# A nanobody against Pseudomonas membrane-associated Zn-dependent protease 1

The nanobody covers a patch of β-strands, nearby loops and a helical stretch on membrane-associated Zn-dependent protease 1 from Pseudomonas. Every structure and outcome here comes from computation, not from measurement.

Target sequence, possibly one domain of the protein: MQSWAAGELHLNFHMGGSTNGSGFVGGTLINTGDEPVAHSYLVVTLLDAQCRPLRSVMESFDSIAAGQERSFRIAVGSDLKRYRLLSIKGFDAEGFELVAVDDSEAILKAREAEERAYCAQGKRSAAS

Starting nanobody: EVQLVESGGGLVQAGGSLRLSCVASGITISGGILAWYRQPPGNERDWVATIYGEATMYADSVKGRFTVSRDNAKNTLYLQMNSLEPEDTATYYCWDFTSDIWGQGTLVTVSS

Co-folded model of the target and the binder:
Amino acid sequence: MQSWAAGELHLNFHMGGSTNGSGFVGGTLINTGDEPVAHSYLVVTLLDAQCRPLRSVMESFDSIAAGQERSFRIAVGSDLKRYRLLSIKGFDAEGFELVAVDDSEAILKAREAEERAYCAQGKRSAAS
Amino acid sequence: EVQLVESGGGLVQAGGSLRLSCVASGITISGGILAWYRQPPGNERDWVATIYGEATMYADSVKGRFTVSRDNAKNTLYLQMNSLEPEDTATYYCWDFTSDIWGQGTLVTVSS
């Protein structure tokens, strides 16, 4: 049986959190393919309490071997309220782009009502 | 009504082990993002570990010593804590990402 060998990058999940009074964006990546993902990165956009963009941050990763999981934790300081995933990319050793997928979209959809309420309250709280 | 109830805390000597449990009701924890946090005395609540499916993530201070897991049939999240140190003394909370609900906590005290 013949198969095409390639790396394939998956973002299993991502979340915001706090440690030692400082915010972070963290999660896990996995290479579900048969070859390494030689280089990869993700970009998140940080949001204020009214869900307006503040700035974007990038985290890059060296090689992720076939079948390997890589956890990450991007320090974002005490000003984190919300964030959005902007981009995820992976590349092979020759620099060709590989499949990169955000597998967390269904999970994030489950929180849409809470997110919408949070962002609406942030806009209203200054008036109340 | 969503509830998370932690148990398994207690007094343990340094180097010892404990397993904490978090029983969920009102939600199904399979396929969800669940986490453990801890609040040391006089300090803020700090992230400890997260589980989603088979994926796990740990704070640097506990990596290699703590293991998060779940039993979907019992709708229960676990934290296995090995090689405990006095610095691990805290109230431990479980947290559900989707509902943003916290448990009431269980106290772990590690004596030297």

Numbering is sequential along each chain, with no antibody scheme. All replacements are in the nanobody. Each mutant is made from, and compared with, the parent sequence, meaning the best design so far.

1. In CDR3, Phe97 lies against the target's helical residues Ile107, Leu108 and Arg111. What does F97I do? The mutant ranks higher and becomes the parent sequence. Ile97 rests on the target's Met15, and its backbone hydrogen-bonds to Arg111. Linking strand and helix in this way probably serves better than touching the helix alone.

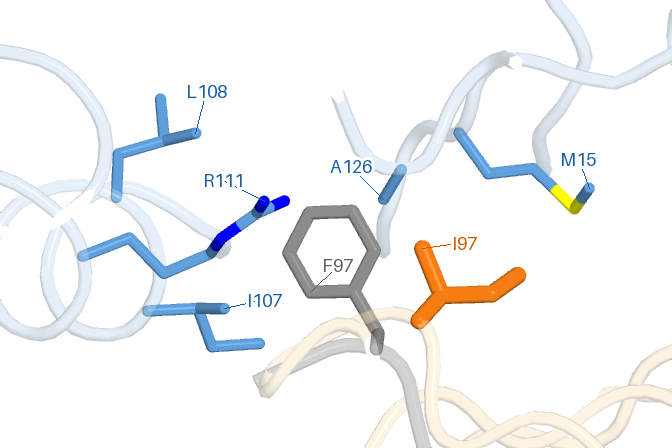
F97I is shown with Met15, Ile107, Leu108 and Arg111, the old side chain in gray, the new in orange and target residues in blue. In every panel, a dashed line is a polar contact in that particular model; the text goes by what most predictions agree on, which may be fewer bonds.

2. Ile97 now contacts the target's Met15 and Arg111. How does I97V compare? The ranking is essentially unchanged, and isoleucine stays. Valine keeps both the packing and the backbone hydrogen bond, so the extra carbon of isoleucine seems to add little.

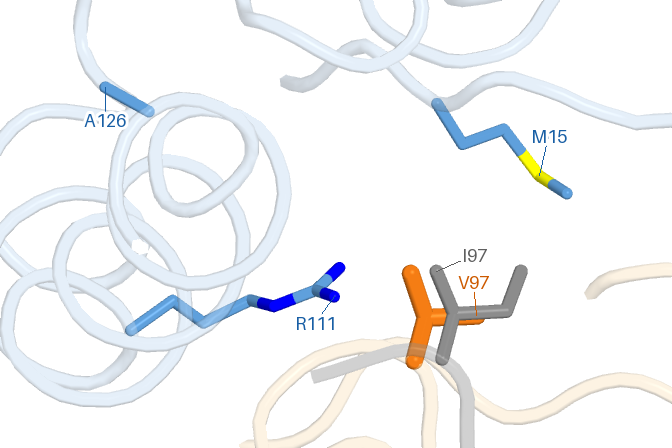
I97V is shown with the target's Met15 and Arg111.

3. Met57 in CDR2 lies over the target's Phe13, Gly26 and Gly27. What follows from M57H? The result is a large predicted loss, with no reliable placement of the nanobody. Glycines leave a shallow surface on a strand, which a flexible, nonpolar methionine plausibly covers better than a rigid, polar ring.

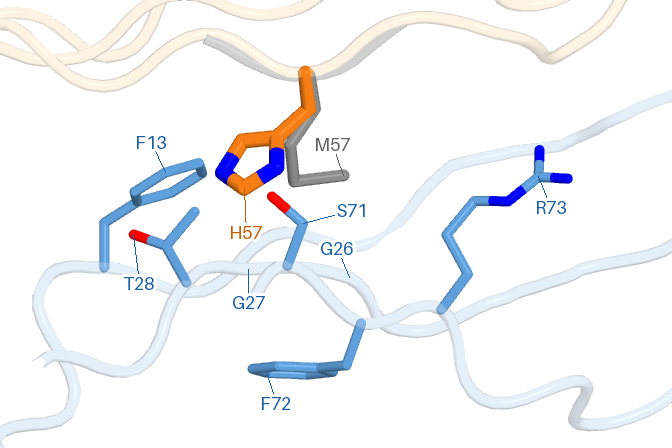
M57H is superimposed on the parent complex, near the target's Phe13, Gly26 and Gly27.

4. Ala55 in CDR2 touches the target's Phe13 and Thr28. How does A55S fare? It outperforms the parent sequence in silico and is carried forward. Ser55 hydrogen-bonds to the target's Asn12 and Glu69. The hydroxyl likely satisfies these polar neighbors while adding very little bulk.

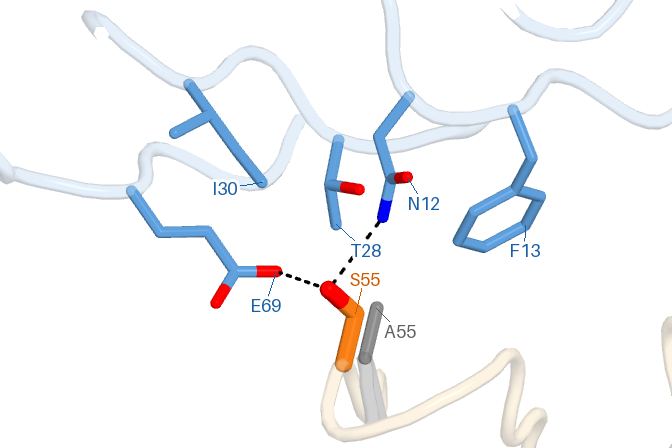
A55S is shown with the target's Asn12, Phe13, Thr28 and Glu69.

5. In CDR2, Thr50 contacts the target's Phe13 and Met15, and Tyr52 its Asn12, Phe13 and Ile107. Asp100 in CDR3 forms a salt bridge with Arg111. What comes of T50S+Y52F+D100K? This mutant ranks far lower and docks differently. Phe52 meets the target's Phe91 and Gly95, while Ser50 grazes Tyr41 and Met58, and Lys100 grazes Ser60. Losing the threonine methyl or putting a positive charge near Arg111 could be responsible, but the effects cannot be separated here.

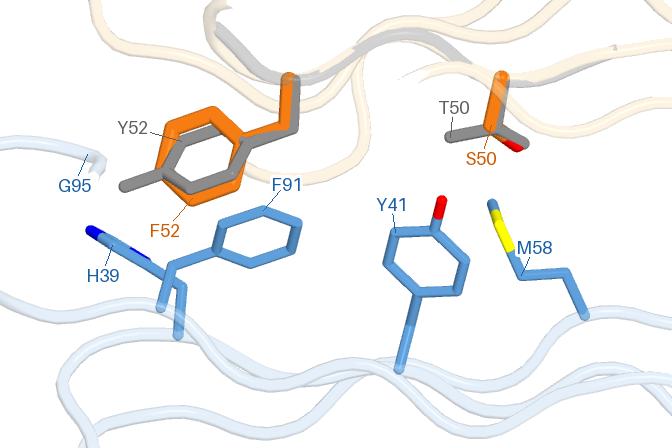
Y52F and T50S are shown in superimposed designs, with the target's Tyr41, Met58, Phe91 and Gly95.

6. Ile33 in CDR1 touches the target's Phe13, Ser55 bonds to Asn12 and Glu69, and Ile97 contacts Met15 and Arg111. Where does I33P+S55R+I97A rank? It falls far below the parent sequence, and its binding position is uncertain. Proline may distort CDR1, arginine may crowd the serine's niche, and alanine offers Met15 less surface. Any of these could contribute.

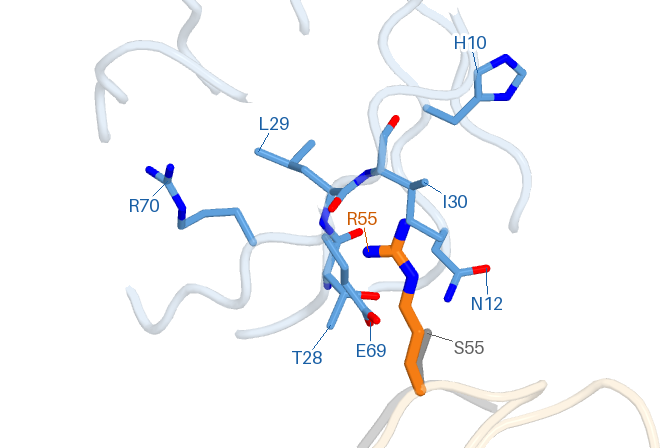
S55R is superimposed on the parent complex, near the target's Asn12, Thr28 and Glu69.

7. Thr98 in CDR3 sits against the target's Ile107. What is the effect of T98I? It brings a predicted gain and joins the parent sequence. Ile98 contacts both Ile107 and Arg111, with a backbone hydrogen bond to the latter, although the salt bridge between Asp100 and Arg111 disappears. Better nonpolar coverage of the helix appears to outweigh that ion pair.

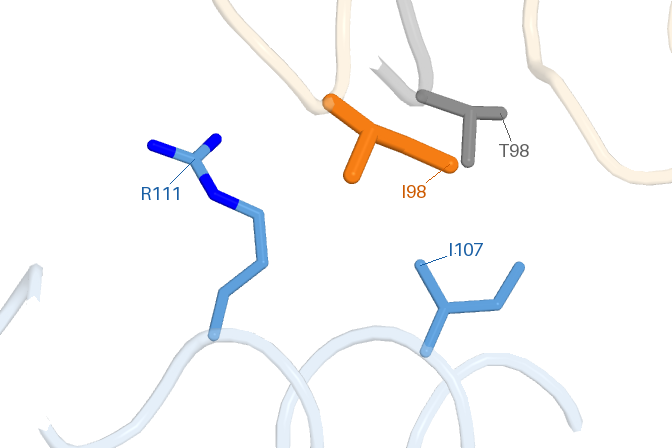
T98I is shown with the target's Ile107 and Arg111.

8. Tyr52 spans the target's Asn12, Phe13 and Ile107. What happens with Y52N? The mutant underperforms badly in silico, and no dependable docking emerges. A short, polar amide probably cannot fill the space that the ring occupies between strand and helix.

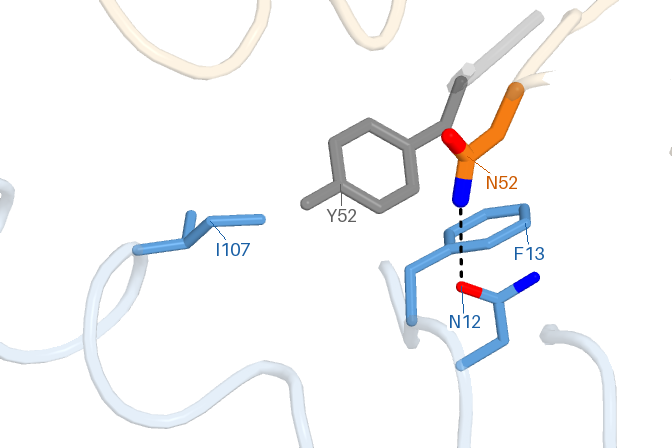
Y52N is shown with the target's Asn12, Phe13 and Ile107.

9. Tyr52 makes those same contacts, while Met57 covers the target's Phe13, Met15, Gly26, Gly27 and Ser71. How does Y52L+M57Y do? It ranks much lower, without a trustworthy model of the complex. Leucine lacks the flat face of tyrosine, and a ring at 57 may fit poorly, as histidine already suggests. Neither replacement can be singled out.

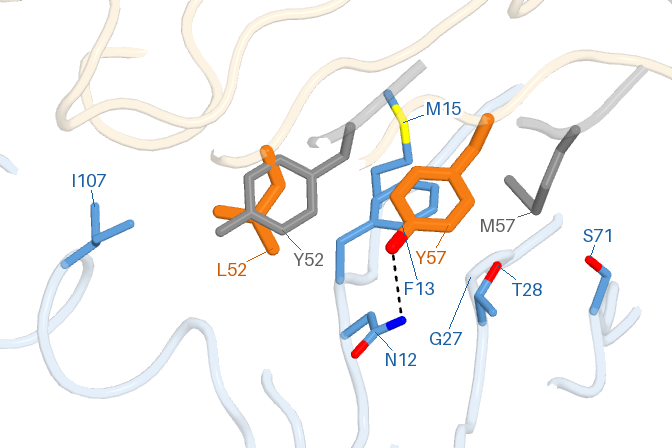
M57Y and Y52L are shown with the target's Asn12, Phe13, Met15, Gly27, Ser71 and Ile107.

10. Gly31 in CDR1 just brushes the target's Ile107, and Thr50 rests on Phe13 and Met15. What does G31K+T50V yield? A large predicted loss accompanies a change in docking. Val50 lies against the target's Tyr41 and Met58, and Lys31 finds no consistent partner. Both mutants that alter Thr50 bind in a different arrangement, hinting that threonine helps to seat the nanobody, though each carries other replacements.

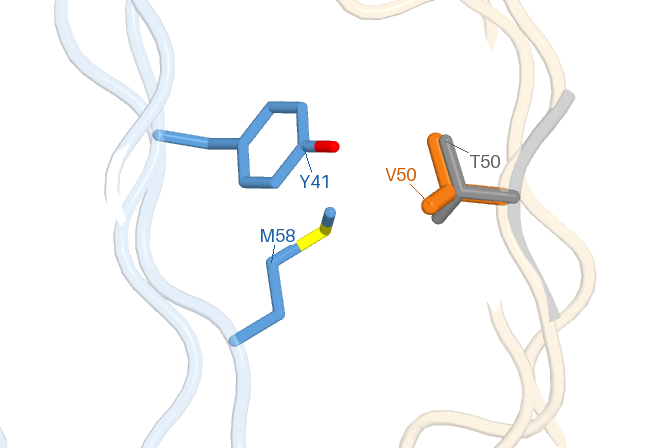
T50V is shown in superimposed designs, with the target's Tyr41 and Met58.

11. Ser55 bonds to the target's Asn12 and Glu69 and touches Thr28. The backbone of Tyr58 in CDR2 bonds to Arg73, and Ile98 contacts Ile107 and Arg111. What is the outcome of S55I+Y58L+I98R? The mutant ranks far lower and cannot be placed with confidence. Isoleucine at 55 lacks the bonding hydroxyl, and arginine at 98 could repel the target's Arg111, but the individual contributions are unknown.

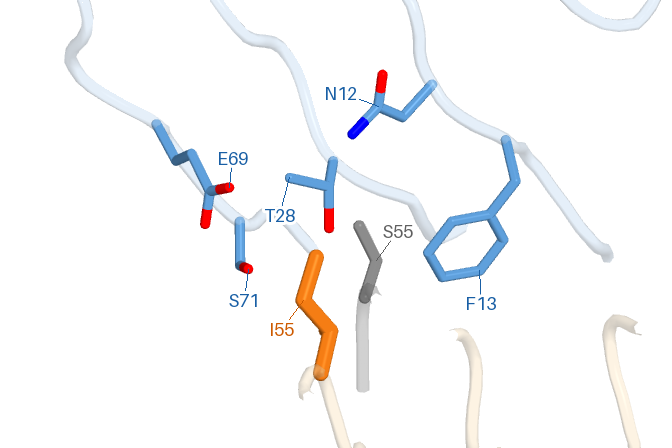
S55I is shown with the target's Asn12, Phe13, Thr28, Glu69 and Ser71.

12. Gly31 has only glancing contact with the target's Ile107. What does G31D do? It ranks lower, so glycine stays. Asp31 merely skims Ile107 and Arg111, forming no salt bridge, and Ile98 loses its backbone hydrogen bond to Arg111. A side chain here may disturb the loop's shape while gaining little in return.

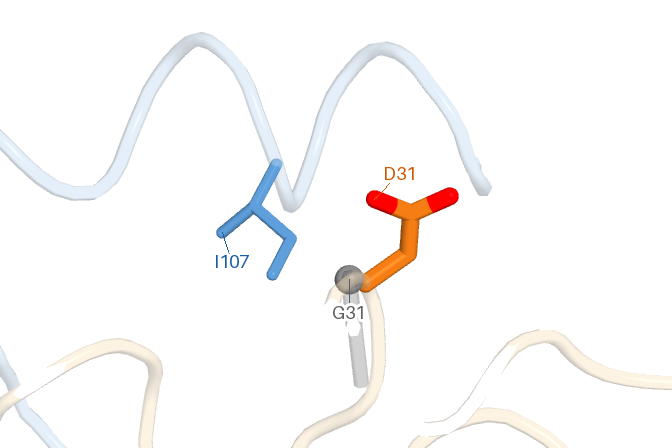
G31D is shown in superimposed designs, with the target's Ile107.

13. Gly53 and Glu54 in CDR2 make no lasting contact with the target, and Ile97 rests on its Met15. How does G53R+E54S+I97Y compare? It outperforms the parent sequence in silico, and all three replacements are kept. Tyr97 contacts the target's Met15, Leu108 and Arg111, hydrogen-bonds to the backbone of Gly16, and uses its own backbone to bond to Arg111. Ser55 gains a hydrogen bond to Thr28, and Ile98 reaches Leu108 but loses its bond to Arg111. Arg53 and Ser54 still have no steady partner, which makes tyrosine the likeliest contributor, though it is not tested alone. Its hydroxyl may anchor the ring toward the strand in a way the original phenylalanine cannot.

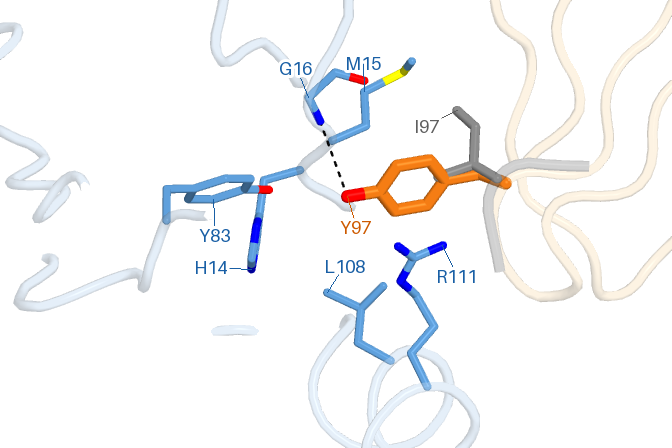
I97Y is shown with the target's Met15, Gly16, Leu108 and Arg111.

14. Tyr58 now only grazes the target's Arg73. What is the effect of Y58F? The mutant ranks about level, and tyrosine is retained. Phe58 makes the same marginal contact, suggesting that the hydroxyl matters little at the interface.

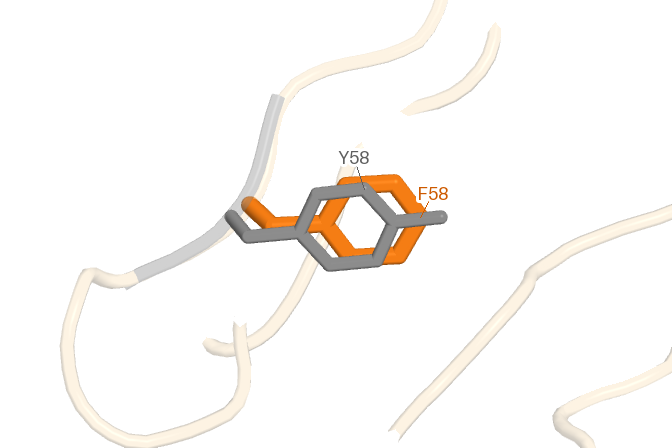
Y58F is shown with no target residue close enough to draw.

15. Tyr52 still lies against the target's Asn12, Phe13 and Ile107. How does Y52F fare alone? There is no clear predicted gain or loss, so the parent sequence stands. Phe52 preserves all these contacts, implying that the ring does the work. This also points to T50S or D100K as the likelier trouble in mutant 5, although the parent sequence has changed since.

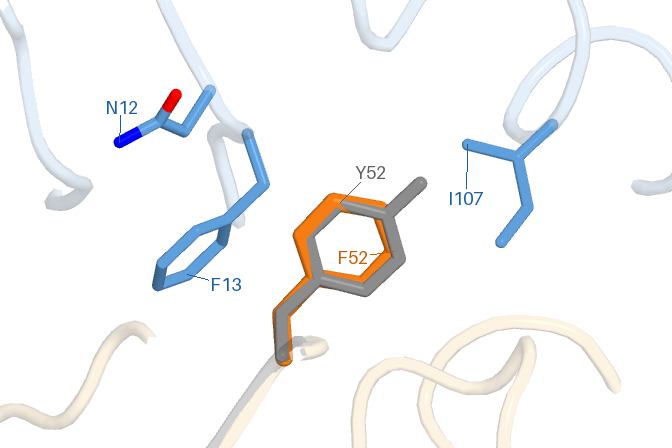
Y52F is shown with the target's Asn12, Phe13 and Ile107.

16. Gly32 in CDR1 brushes the target's Ile107, and Asp100 now has no regular partner. What comes of G32Y+D100N? The pair gives a predicted gain and is carried forward. Tyr32 packs against Ile107, Asn100 touches and hydrogen-bonds to the target's Glu114, and Ser55 adds packing with Asn12. The ring probably extends nonpolar coverage of the helix, while the neutral amide can donate a hydrogen bond to a glutamate that aspartate would repel. Either or both may account for the gain.

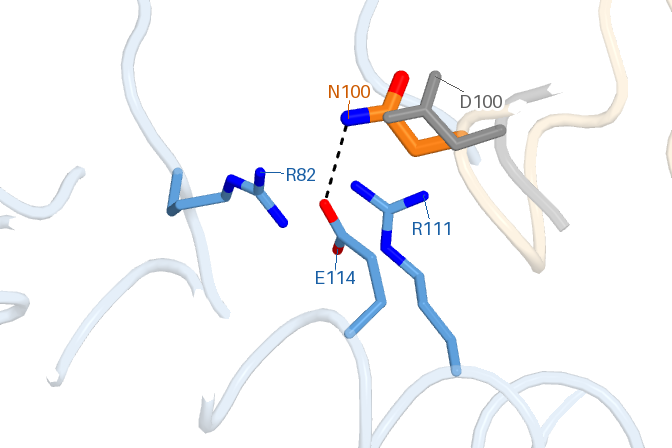
D100N is shown with the target's Arg82, Arg111 and Glu114.

17. Tyr52 contacts the target's Asn12, Phe13 and Ile107, while Tyr58 skims Arg73. Where does Y52T+Y58F rank? It ranks far lower, with no settled binding position. Since Y58F alone is neutral in an earlier parent sequence, loss of the ring at 52 is the probable cause, consistent with the asparagine and leucine mutants.

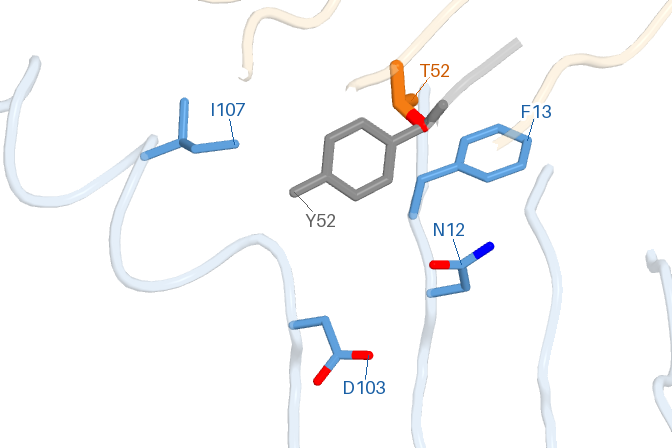
Y52T is shown with the target's Asn12, Phe13, Asp103 and Ile107.

Mutant 16 is the best design overall. It ranks far higher than the starting nanobody, with a confidently predicted interface, and carries G32Y+G53R+E54S+A55S+F97Y+T98I+D100N.

Final nanobody: EVQLVESGGGLVQAGGSLRLSCVASGITISGYILAWYRQPPGNERDWVATIYRSSTMYADSVKGRFTVSRDNAKNTLYLQMNSLEPEDTATYYCWDYISNIWGQGTLVTVSS

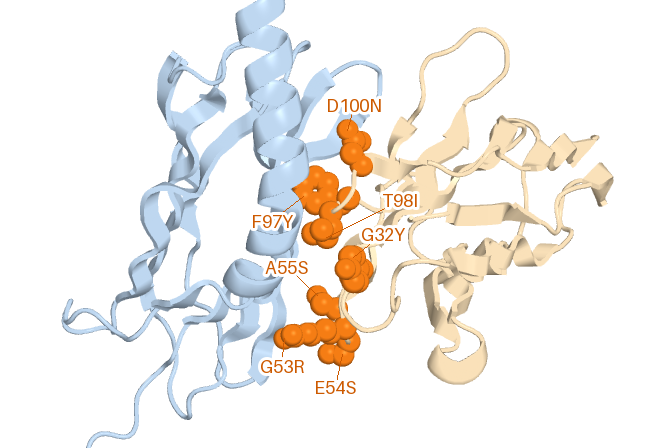
The final complex is shown with the target in pale blue, the nanobody in pale orange and side chains that differ from the start as orange spheres.

The predictions favor a binder that covers both the target's strand surface around Phe13 and Met15 and its helix from Ile107 to Glu114. On the strands, they favor an aromatic ring at binder position 52, flexible methionine at 57 over the target's glycines, and a small hydroxyl at 55 among Asn12, Thr28 and Glu69. Ile33 and Thr50 also cover Phe13, though they are only varied in combination. The final model has framework support that no mutant tests: Tyr37, Asp46 and Trp47 hydrogen-bond along the target's Ser18 to Asn20, and Asp60 pairs with its Arg73.

Toward the helix, the predictions favor a side chain at 97 that reaches the target's Met15, with tyrosine also bonding to Gly16, and nonpolar isoleucine at 98. Tyrosine at 32 beside Ile107 and neutral asparagine at 100 beside Glu114 are favored as a pair. The hydroxyls of Tyr52 and Tyr58 appear dispensable.

The predictions disfavor small polar residues at 52, histidine at 57 and aspartate at 31. With less certainty, because the replacements come in groups, they also argue against leucine at 52, tyrosine at 57, bulk at 55, replacing Thr50 or Ile33, and positive charge at 98 or 100 near the target's Arg111.